Engineer: The target is a homing endonuclease LAGLIDADG domain-containing protein from Pricia sp.

Target sequence: MEFITRCVKYGDMKKSDLNWLSGFLEGEGSFLKPSPSAPNTPKIVAITTDEDIIQRVALLLGVGYGEVGVARRKQNPHWKKSYGARKRGRGAVYLMKILYPLMGVRRKQQIKAAINAYDPNKSGIKINEVQVRDIRKRCGNGENQSVLANEYGLHRTTICKINRGHRWRGVV

Starting minibinder: NDELVEWLIDIFGFTEEEAREMVRRYRRRRARAAGSDDDDDDDAFWQAFIREIFRRAAEEERARRRAQ

In silico complex, binder last:
């Protein structure tokens, strides 16, 4: 049911909007395969200094957008603001599949790599209760969270959230 | 050869027979509308094509899961 409902949503995009999005993403987008910090989570990423453009991209991707690179601009106040929009996971894969015939050779290769690295039968659950307890124990012993993130193939913020109890609250 | 057929095979995993049938049906429906100046008709045929692709893909995924 949910898969069909999501497919109908993406099937509702006008071809003209899909053509515009594919043209923008050819020049300004990235199709990313899953990373160790976010296993089984492919992404479509767009970054631009043009806020009206990123607003349209975000709308078509069905996501929000926001300012990126804030810390770097504080060190270099003359730089223009940049904005980013990011679609992740199964929804990104569905849209990649639809975009594929509209993309050039380089972007087709990126899309195939992202799709091939994605396991549609694997849940977003990347660790188990034993590993959660290990992470909390090692954080409690003062171990570096970036090292732990690297070892487990998780993002550092995920380690932080596990340690603070924001995720896996039922595990003691 | 046929980029749409290859796309359905390579990206969605349809058989060549299924992919050719789906593309043929889509193109036939568009050809019936040939001579229409309305871009909304082209969008409607494309949207129906996409919905059919994903509907069939969902059926195949459900069948695969039942076999496991």
């Amino acid at each position: 049911m949910e898969f069909i409902t999501r497919c109908v949503k993406y099937g509702d995009m006008k071809k003209s909007d899909l053509n515009w999005l594919s043209g923008f993403l050819e020049g300004e987008g990235s199709f990313l395969k899953p990373s160790p910090s976010a296993p089984n989570t492919p992404k479509i990423v767009a970054i631009t200094t043009d806020e009206d453009i990123i607003q349209r991209v975000a709308l078509l991707l069905g996501v929000g957008y926001g300012e990126v690179g804030v810390a770097r601009r504080k060190q270099n106040p003359h730089w223009k603001k940049s904005y980013g929009a990011r679609k992740r996971g199964r929804g990104a894969v569905y849209l990649m599949k639809i975009l594929y015939p509209l993309m050039g050779v380089r972007r087709k290769q990126q899309i195939k790599a992202a799709i091939n690295a994605y396991d549609p039968n694997k849940s977003g659950i990347k660790i188990n209760e034993v590993q959660v307890r290990d992470i909390r124990k090692r954080c409690g012993n003062g171990e570096n969270q970036s090292v732990l993130a690297n070892e487990y193939g998780l993002h550092r913020t995920t380690i932080c959230k596990i340690n603070r109890g924001h995720r896996w609250r039922g595990v003691v | 050869n046929d980029e749409l057929v290859e796309w359905l095979i390579d990206i969605f995993g349809f058989t060549e027979e299924e992919a050719r049938e789906m593309v043929r049906r889509y193109r036939r429906r568009r050809a019936r509308a040939a001579g229409s100046d309305d871009d909304d008709d082209d969008d409607a045929f494309w949207q129906a094509f996409i919905r059919e692709i994903f509907r069939r893909a969902a059926e195949e995924e459900r069948a695969r899961r039942r076999a496991q």

Analyst: Every structure and binding outcome here is a prediction from modeling, not a measurement.

Engineer: What does R28E do in the binder's second helix?

Analyst: Predicted binding is essentially unchanged. Neither arginine nor glutamate keeps a steady contact with the target, which may be why the charge reversal matters so little. The starting design remains the parent sequence.

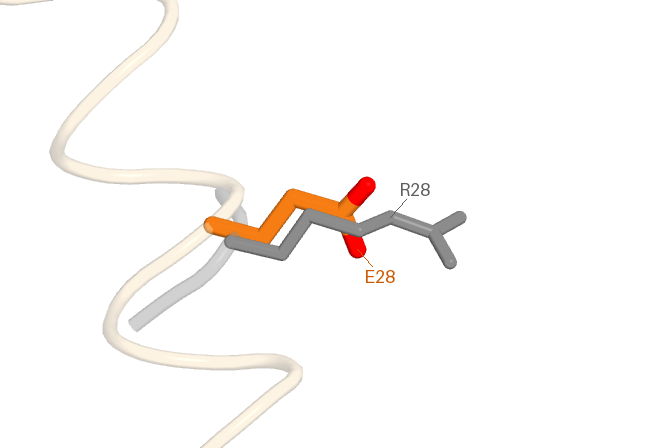
R28E has no target residue near enough to draw; close-ups show old side chains in gray, new ones in orange and target residues in blue. Throughout, dashed lines are the polar contacts of just the one model drawn; the text follows the consensus of the predictions, so the two can differ.

Engineer: How about D43E, in the third helix?

Analyst: It is predicted to diminish binding. Aspartate rests against target K14 and hydrogen-bonds to the backbone of target K15. Glutamate keeps both and also packs against K15, but binder I50 loses touch with target G11. The longer side chain may shift the helix. The mutation is dropped.

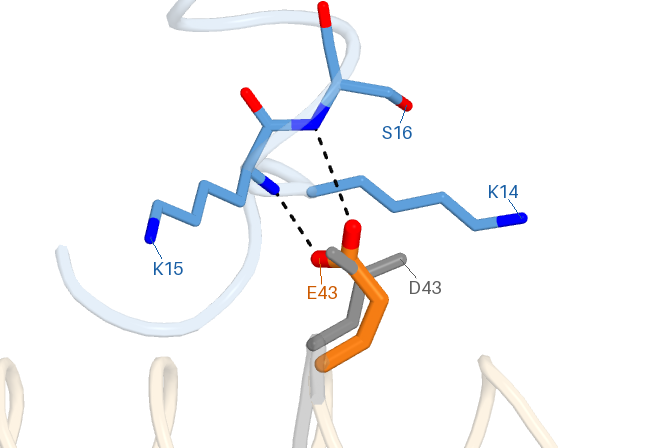
D43E beside target K14, K15 and S16.

Engineer: And I11L+F54Y+A58K, across the first and third helices?

Analyst: That gives a large predicted loss, with no reliable placement of the binder. In the parent sequence, I11 nestles among target K97, Y100, K112 and I115, F54 lies against target C7, Y94 and I98, and A58 meets target F3. Altered branching, an added hydroxyl or a long charged side chain could each upset that largely nonpolar packing.

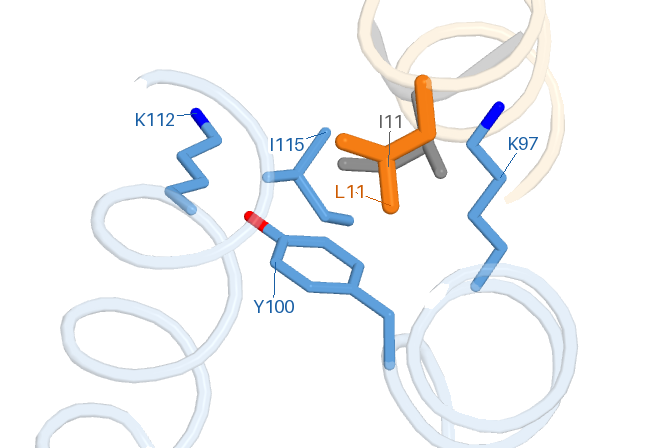
I11L with target K97, Y100, K112 and I115.

Engineer: What happens with D10R+I11V+I50V?

Analyst: This mutant is predicted to bind far worse, and its position on the target is uncertain. Binder D10 grazes target K112, so arginine could bring like charges together. The valines each remove a carbon, from I11 in its cluster and from I50 against target G11 and I98. Their effects can't be separated.

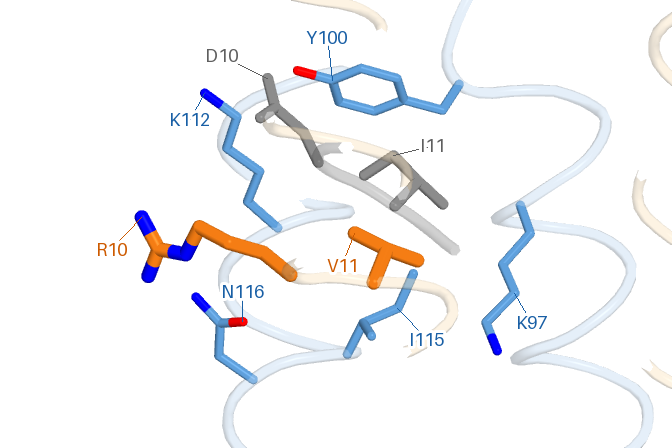
I11V and D10R near target K97, Y100, K112, I115 and N116.

Engineer: What about I11A+F12R+W46Y?

Analyst: Predicted binding is much weaker, without a dependable model of the complex. Alanine removes most of the I11 side chain. Arginine puts a positive charge where F12 leans on target K97, and tyrosine replaces the larger ring lying against target K15 and L18. Any of these might contribute.

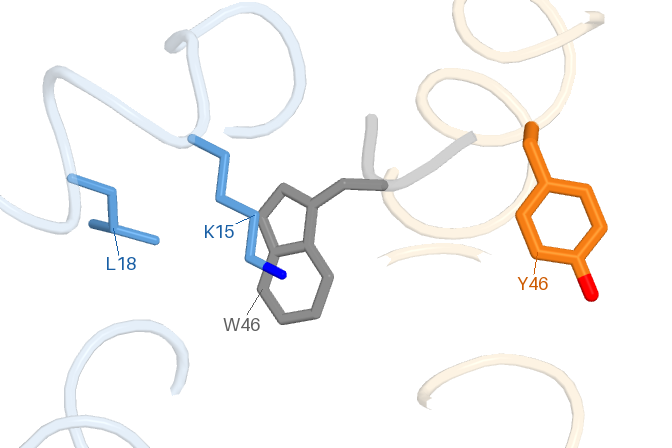
W46Y, overlaid on the earlier design's pose, with target K15 and L18.

Engineer: How does D41L+D43E+W46F fare, all in the third helix?

Analyst: It is predicted to boost binding and becomes the parent sequence. F46 packs against target K15 and L18 as tryptophan did, E43 keeps the aspartate's contacts, and position 41 has no steady partner before or after. Binder D42 gains a salt bridge to target K15, while binder Q47 and I50 stop packing against target G11.

Since D43E hurts the prediction alone, the benefit probably comes from the other mutations or the combination. Perhaps the helix settles so that D42 can reach the lysine.

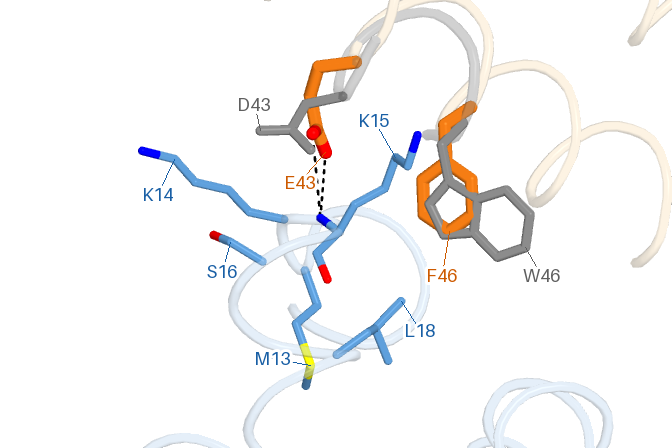
D43E and W46F alongside target M13, K14, K15, S16 and L18.

Engineer: From there, what does D10Y+D42A+F54V do?

Analyst: It is expected to hurt badly, and no convincing bound arrangement emerges. In this parent sequence, D10 forms a salt bridge with target K112, D42 pairs with target K15, and F54 covers target Y94, K97 and I98. The mutant removes both charges and shrinks the ring to a small branched group, so the cause could be electrostatics, packing or both.

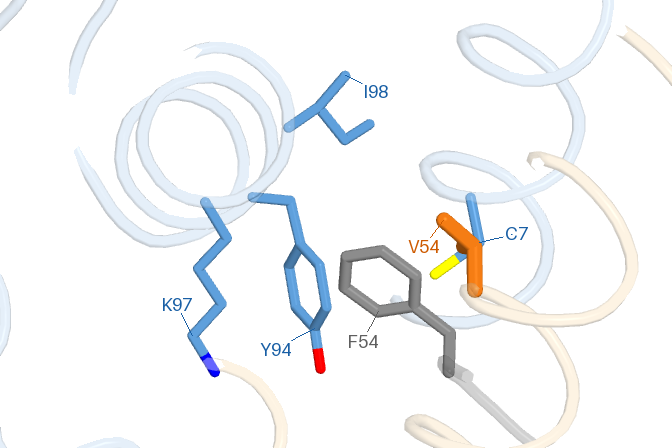
F54V with target C7, Y94, K97 and I98.

Engineer: And W7Y by itself, in the first helix?

Analyst: The predicted loss is large. Like tryptophan, tyrosine hydrogen-bonds to the backbone of target K97 and packs against target Y100 and P101. Binder Q47 even gains a hydrogen bond to the backbone of target G11. The contacts don't explain the result, though tryptophan's broader ring may fit the surface more closely.

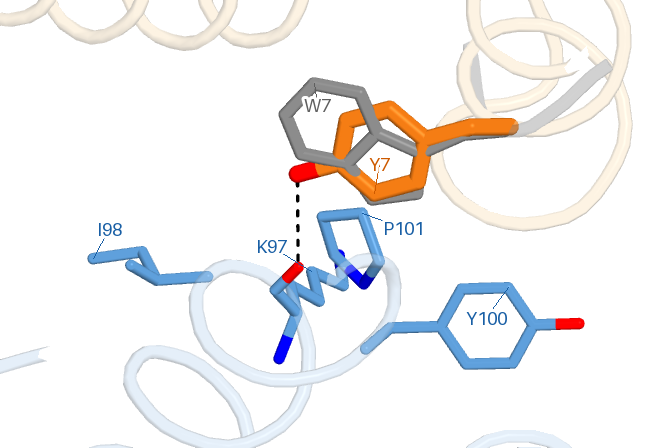
W7Y against target K97, I98, Y100 and P101.

Engineer: What about I11V+E43D+R65K?

Analyst: Binding is predicted to be far weaker. V11 still touches target K97 and Y100 but no longer reaches K112 or I115. In the third helix, R65 hydrogen-bonds to and rests against target N121, which lysine only brushes. D43 keeps the glutamate's contacts.

Binder Q47, I50 and R51 gain packing against target G11, while Q47 loses its hydrogen bond to the backbone of target M13. The reduced contact at 11 and 65 is a plausible cause, but neither mutation is isolated.

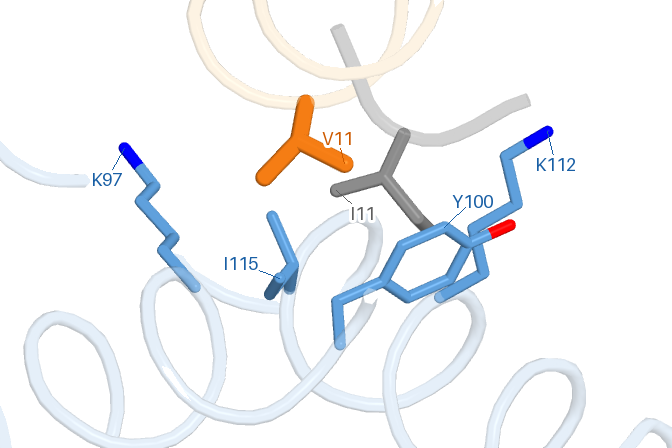
I11V with target K97, Y100, K112 and I115.

Engineer: How does I11L+F54S+E61M come out?

Analyst: It is predicted to bind much worse, with no trustworthy docking position. Leucine reshapes the side chain at 11, and small, polar serine gives up the ring against target Y94, K97 and I98. Binder E61 only skims target P120 and N121, so I suspect the other two mutations more.

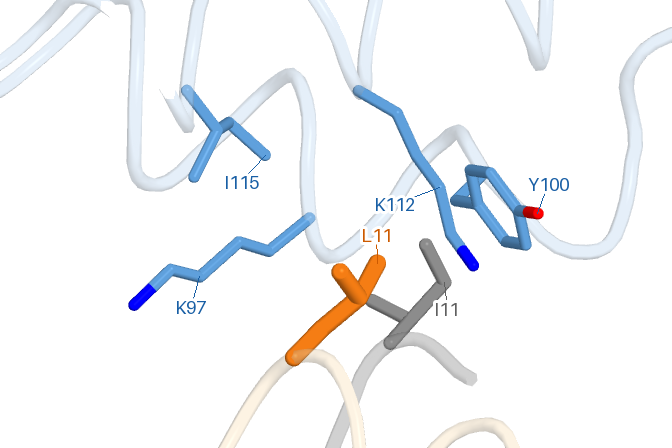
I11L among target K97, Y100, K112 and I115.

Engineer: And F12M+E43Q+F54H?

Analyst: A large predicted loss follows, and the binding mode is unresolved. Methionine replaces the flat ring against target K97 with a flexible chain, glutamine removes a negative charge beside target K14 and K15, and histidine makes position 54 smaller and more polar. Blame can't be assigned among them.

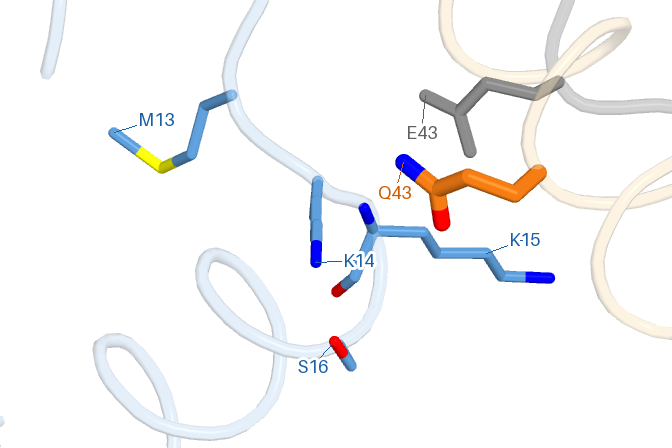
E43Q near target M13, K14, K15 and S16.

Engineer: What does F54K do alone?

Analyst: It is predicted to diminish binding sharply. Lysine leaves the patch of target Y94, K97 and I98 and makes only glancing contact with target Y10 and G11. Binder W7 and F12 pick up packing against I98, but binder D10 loses its salt bridge to target K112, and binder I11 loses target I115. This suggests that the patch favors a nonpolar ring over a charge, and that disturbing it affects the first helix too.

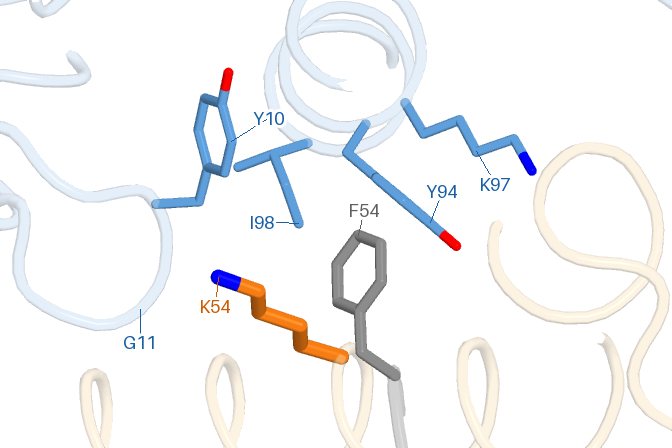
F54K with target Y10, G11, Y94, K97 and I98.

Engineer: And D42A alone?

Analyst: Predicted binding is weaker. Alanine cannot form the salt bridge to target K15 and finds no steady partner. Binder D10, I11 and Q47 also lose their respective contacts with target K112, I115 and M13. The charge pair may help seat the whole binder, so D42 stays.

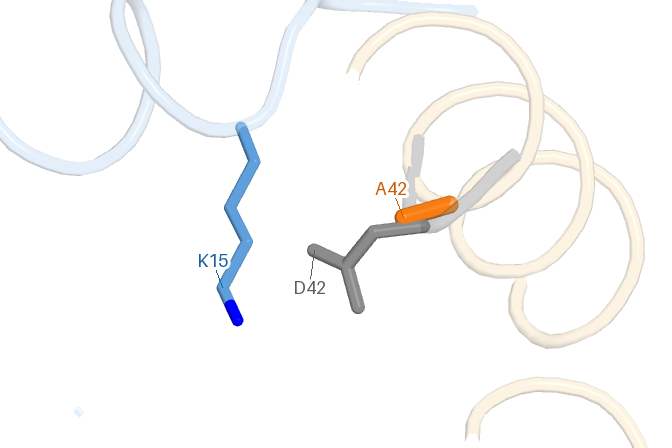
D42A beside target K15.

Engineer: What about G35E, in the second helix?

Analyst: It gives a predicted gain and is carried into the parent sequence. Neither residue contacts the target steadily, and binder R51 loses its salt bridge to target D12, so the contacts don't account for it. Glutamate may steady the helix better than flexible glycine, or its charge may suit the lysine-rich target from a distance.

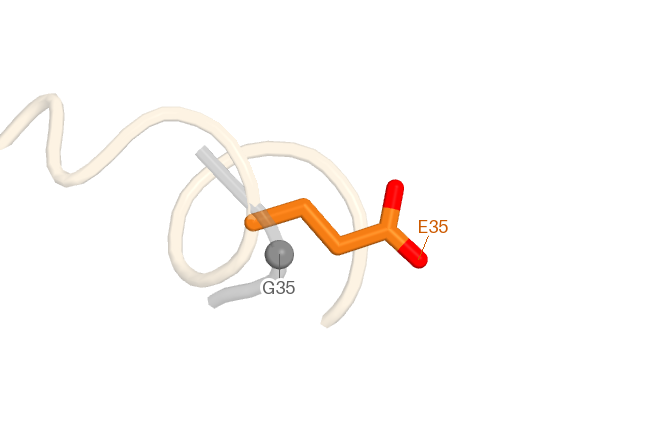
G35E, with no target residue close enough to show.

Engineer: On that background, what does W7I do?

Analyst: It is expected to hurt severely, and the binder cannot be placed with confidence. Isoleucine has neither the ring NH to bond with the backbone of target K97 nor a flat face for target Y100 and P101. Being hydrophobic appears insufficient here.

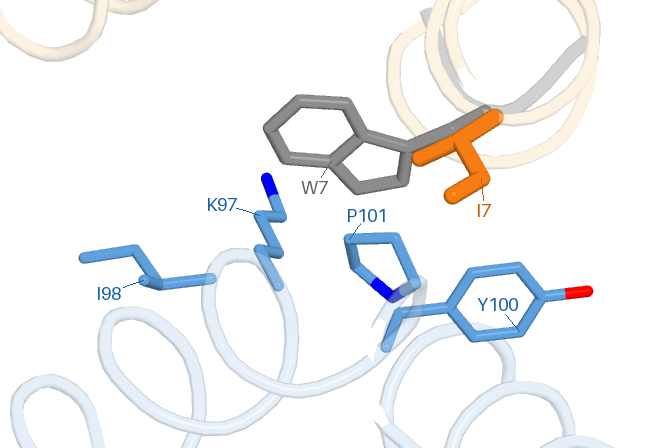
W7I, superimposed on the earlier design's pose, with target K97, I98, Y100 and P101.

Engineer: And W7Y+D37G+I53S?

Analyst: The mutant is predicted to bind far worse, with no credible bound structure. Neither D37, in a binder loop, nor I53, in the third helix, steadily touches the target, though glycine and serine could loosen the fold. W7Y alone causes a large predicted loss in the previous parent sequence and might suffice here.

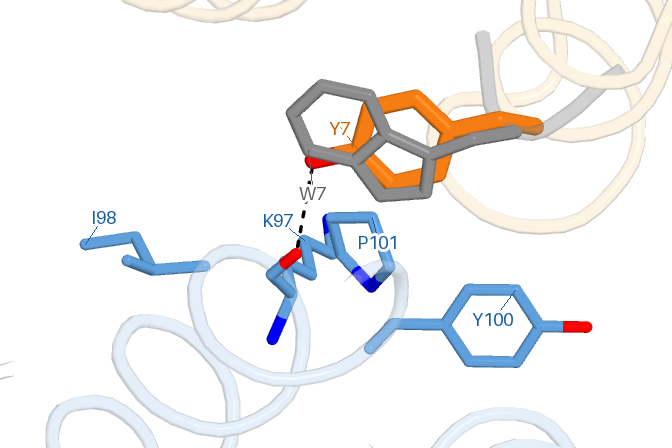
W7Y near target K97, I98, Y100 and P101.

Engineer: What about W7Y alone, now that E35 is present?

Analyst: Predicted binding is again much weaker. Tyrosine keeps the hydrogen bond to the backbone of target K97 and the packing against Y100 and P101, but the binder sits differently on the target. Having the same partners apparently doesn't guarantee the same fit, and W7 stays.

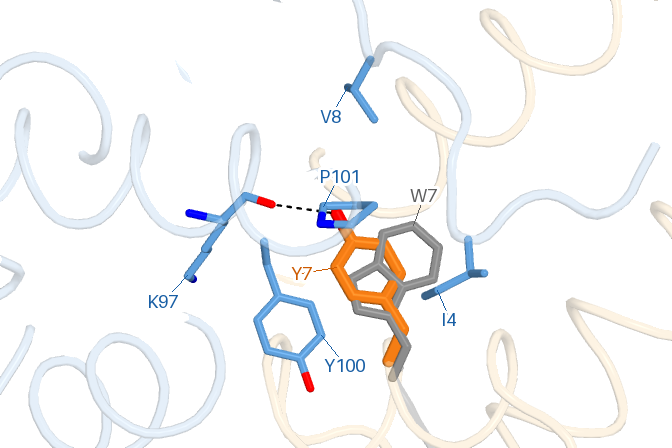
W7Y, with the old binder laid onto the new pose, near target I4, V8, K97, Y100 and P101.

Engineer: Which design is best overall?

Analyst: The one carrying G35E+D41L+D43E+W46F. It is predicted to bind far better than the starting design, with a confidently modeled interface.

Final sequence: NDELVEWLIDIFGFTEEEAREMVRRYRRRRARAAESDDDDLDEAFFQAFIREIFRRAAEEERARRRAQ

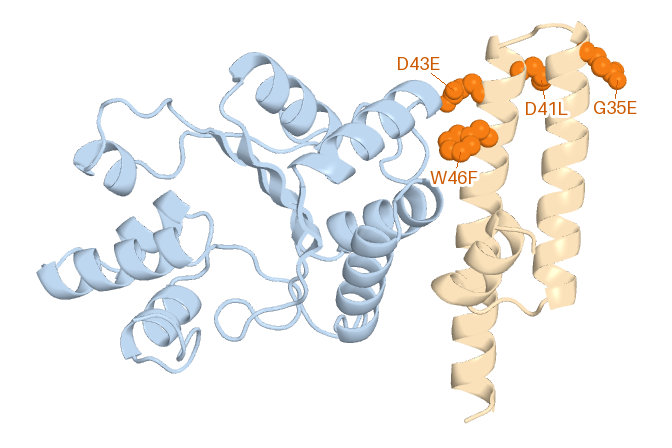
The final complex, with the target in pale blue, the binder in pale orange and side chains that differ from the start as orange spheres.

Engineer: What does this target want from a binder?

Analyst: The predictions favor nonpolar packing around target Y94, K97, I98, Y100 and P101, flanked by acidic residues that meet target lysines. Single mutations give the clearest support to tryptophan at binder position 7, phenylalanine at 54 and aspartate at 42, opposite target K15.

The modeled interface also uses binder I11 reaching target K112 and I115, F12 on target K97, I50 on target I98 and F46 against target K15 and L18. Binder D10 pairs with target K112, while binder E43, Q47 and R65 hydrogen-bond to target K15, M13 and N121, respectively. Evidence for these choices is less direct, and E43 is favored only alongside L41 and F46. Away from the interface, glutamate is preferred to glycine at 35.

The predictions argue against tyrosine or isoleucine at 7, lysine at 54 and removing the charge at 42. Every mutant that alters I11 also fares badly, though always with other mutations present.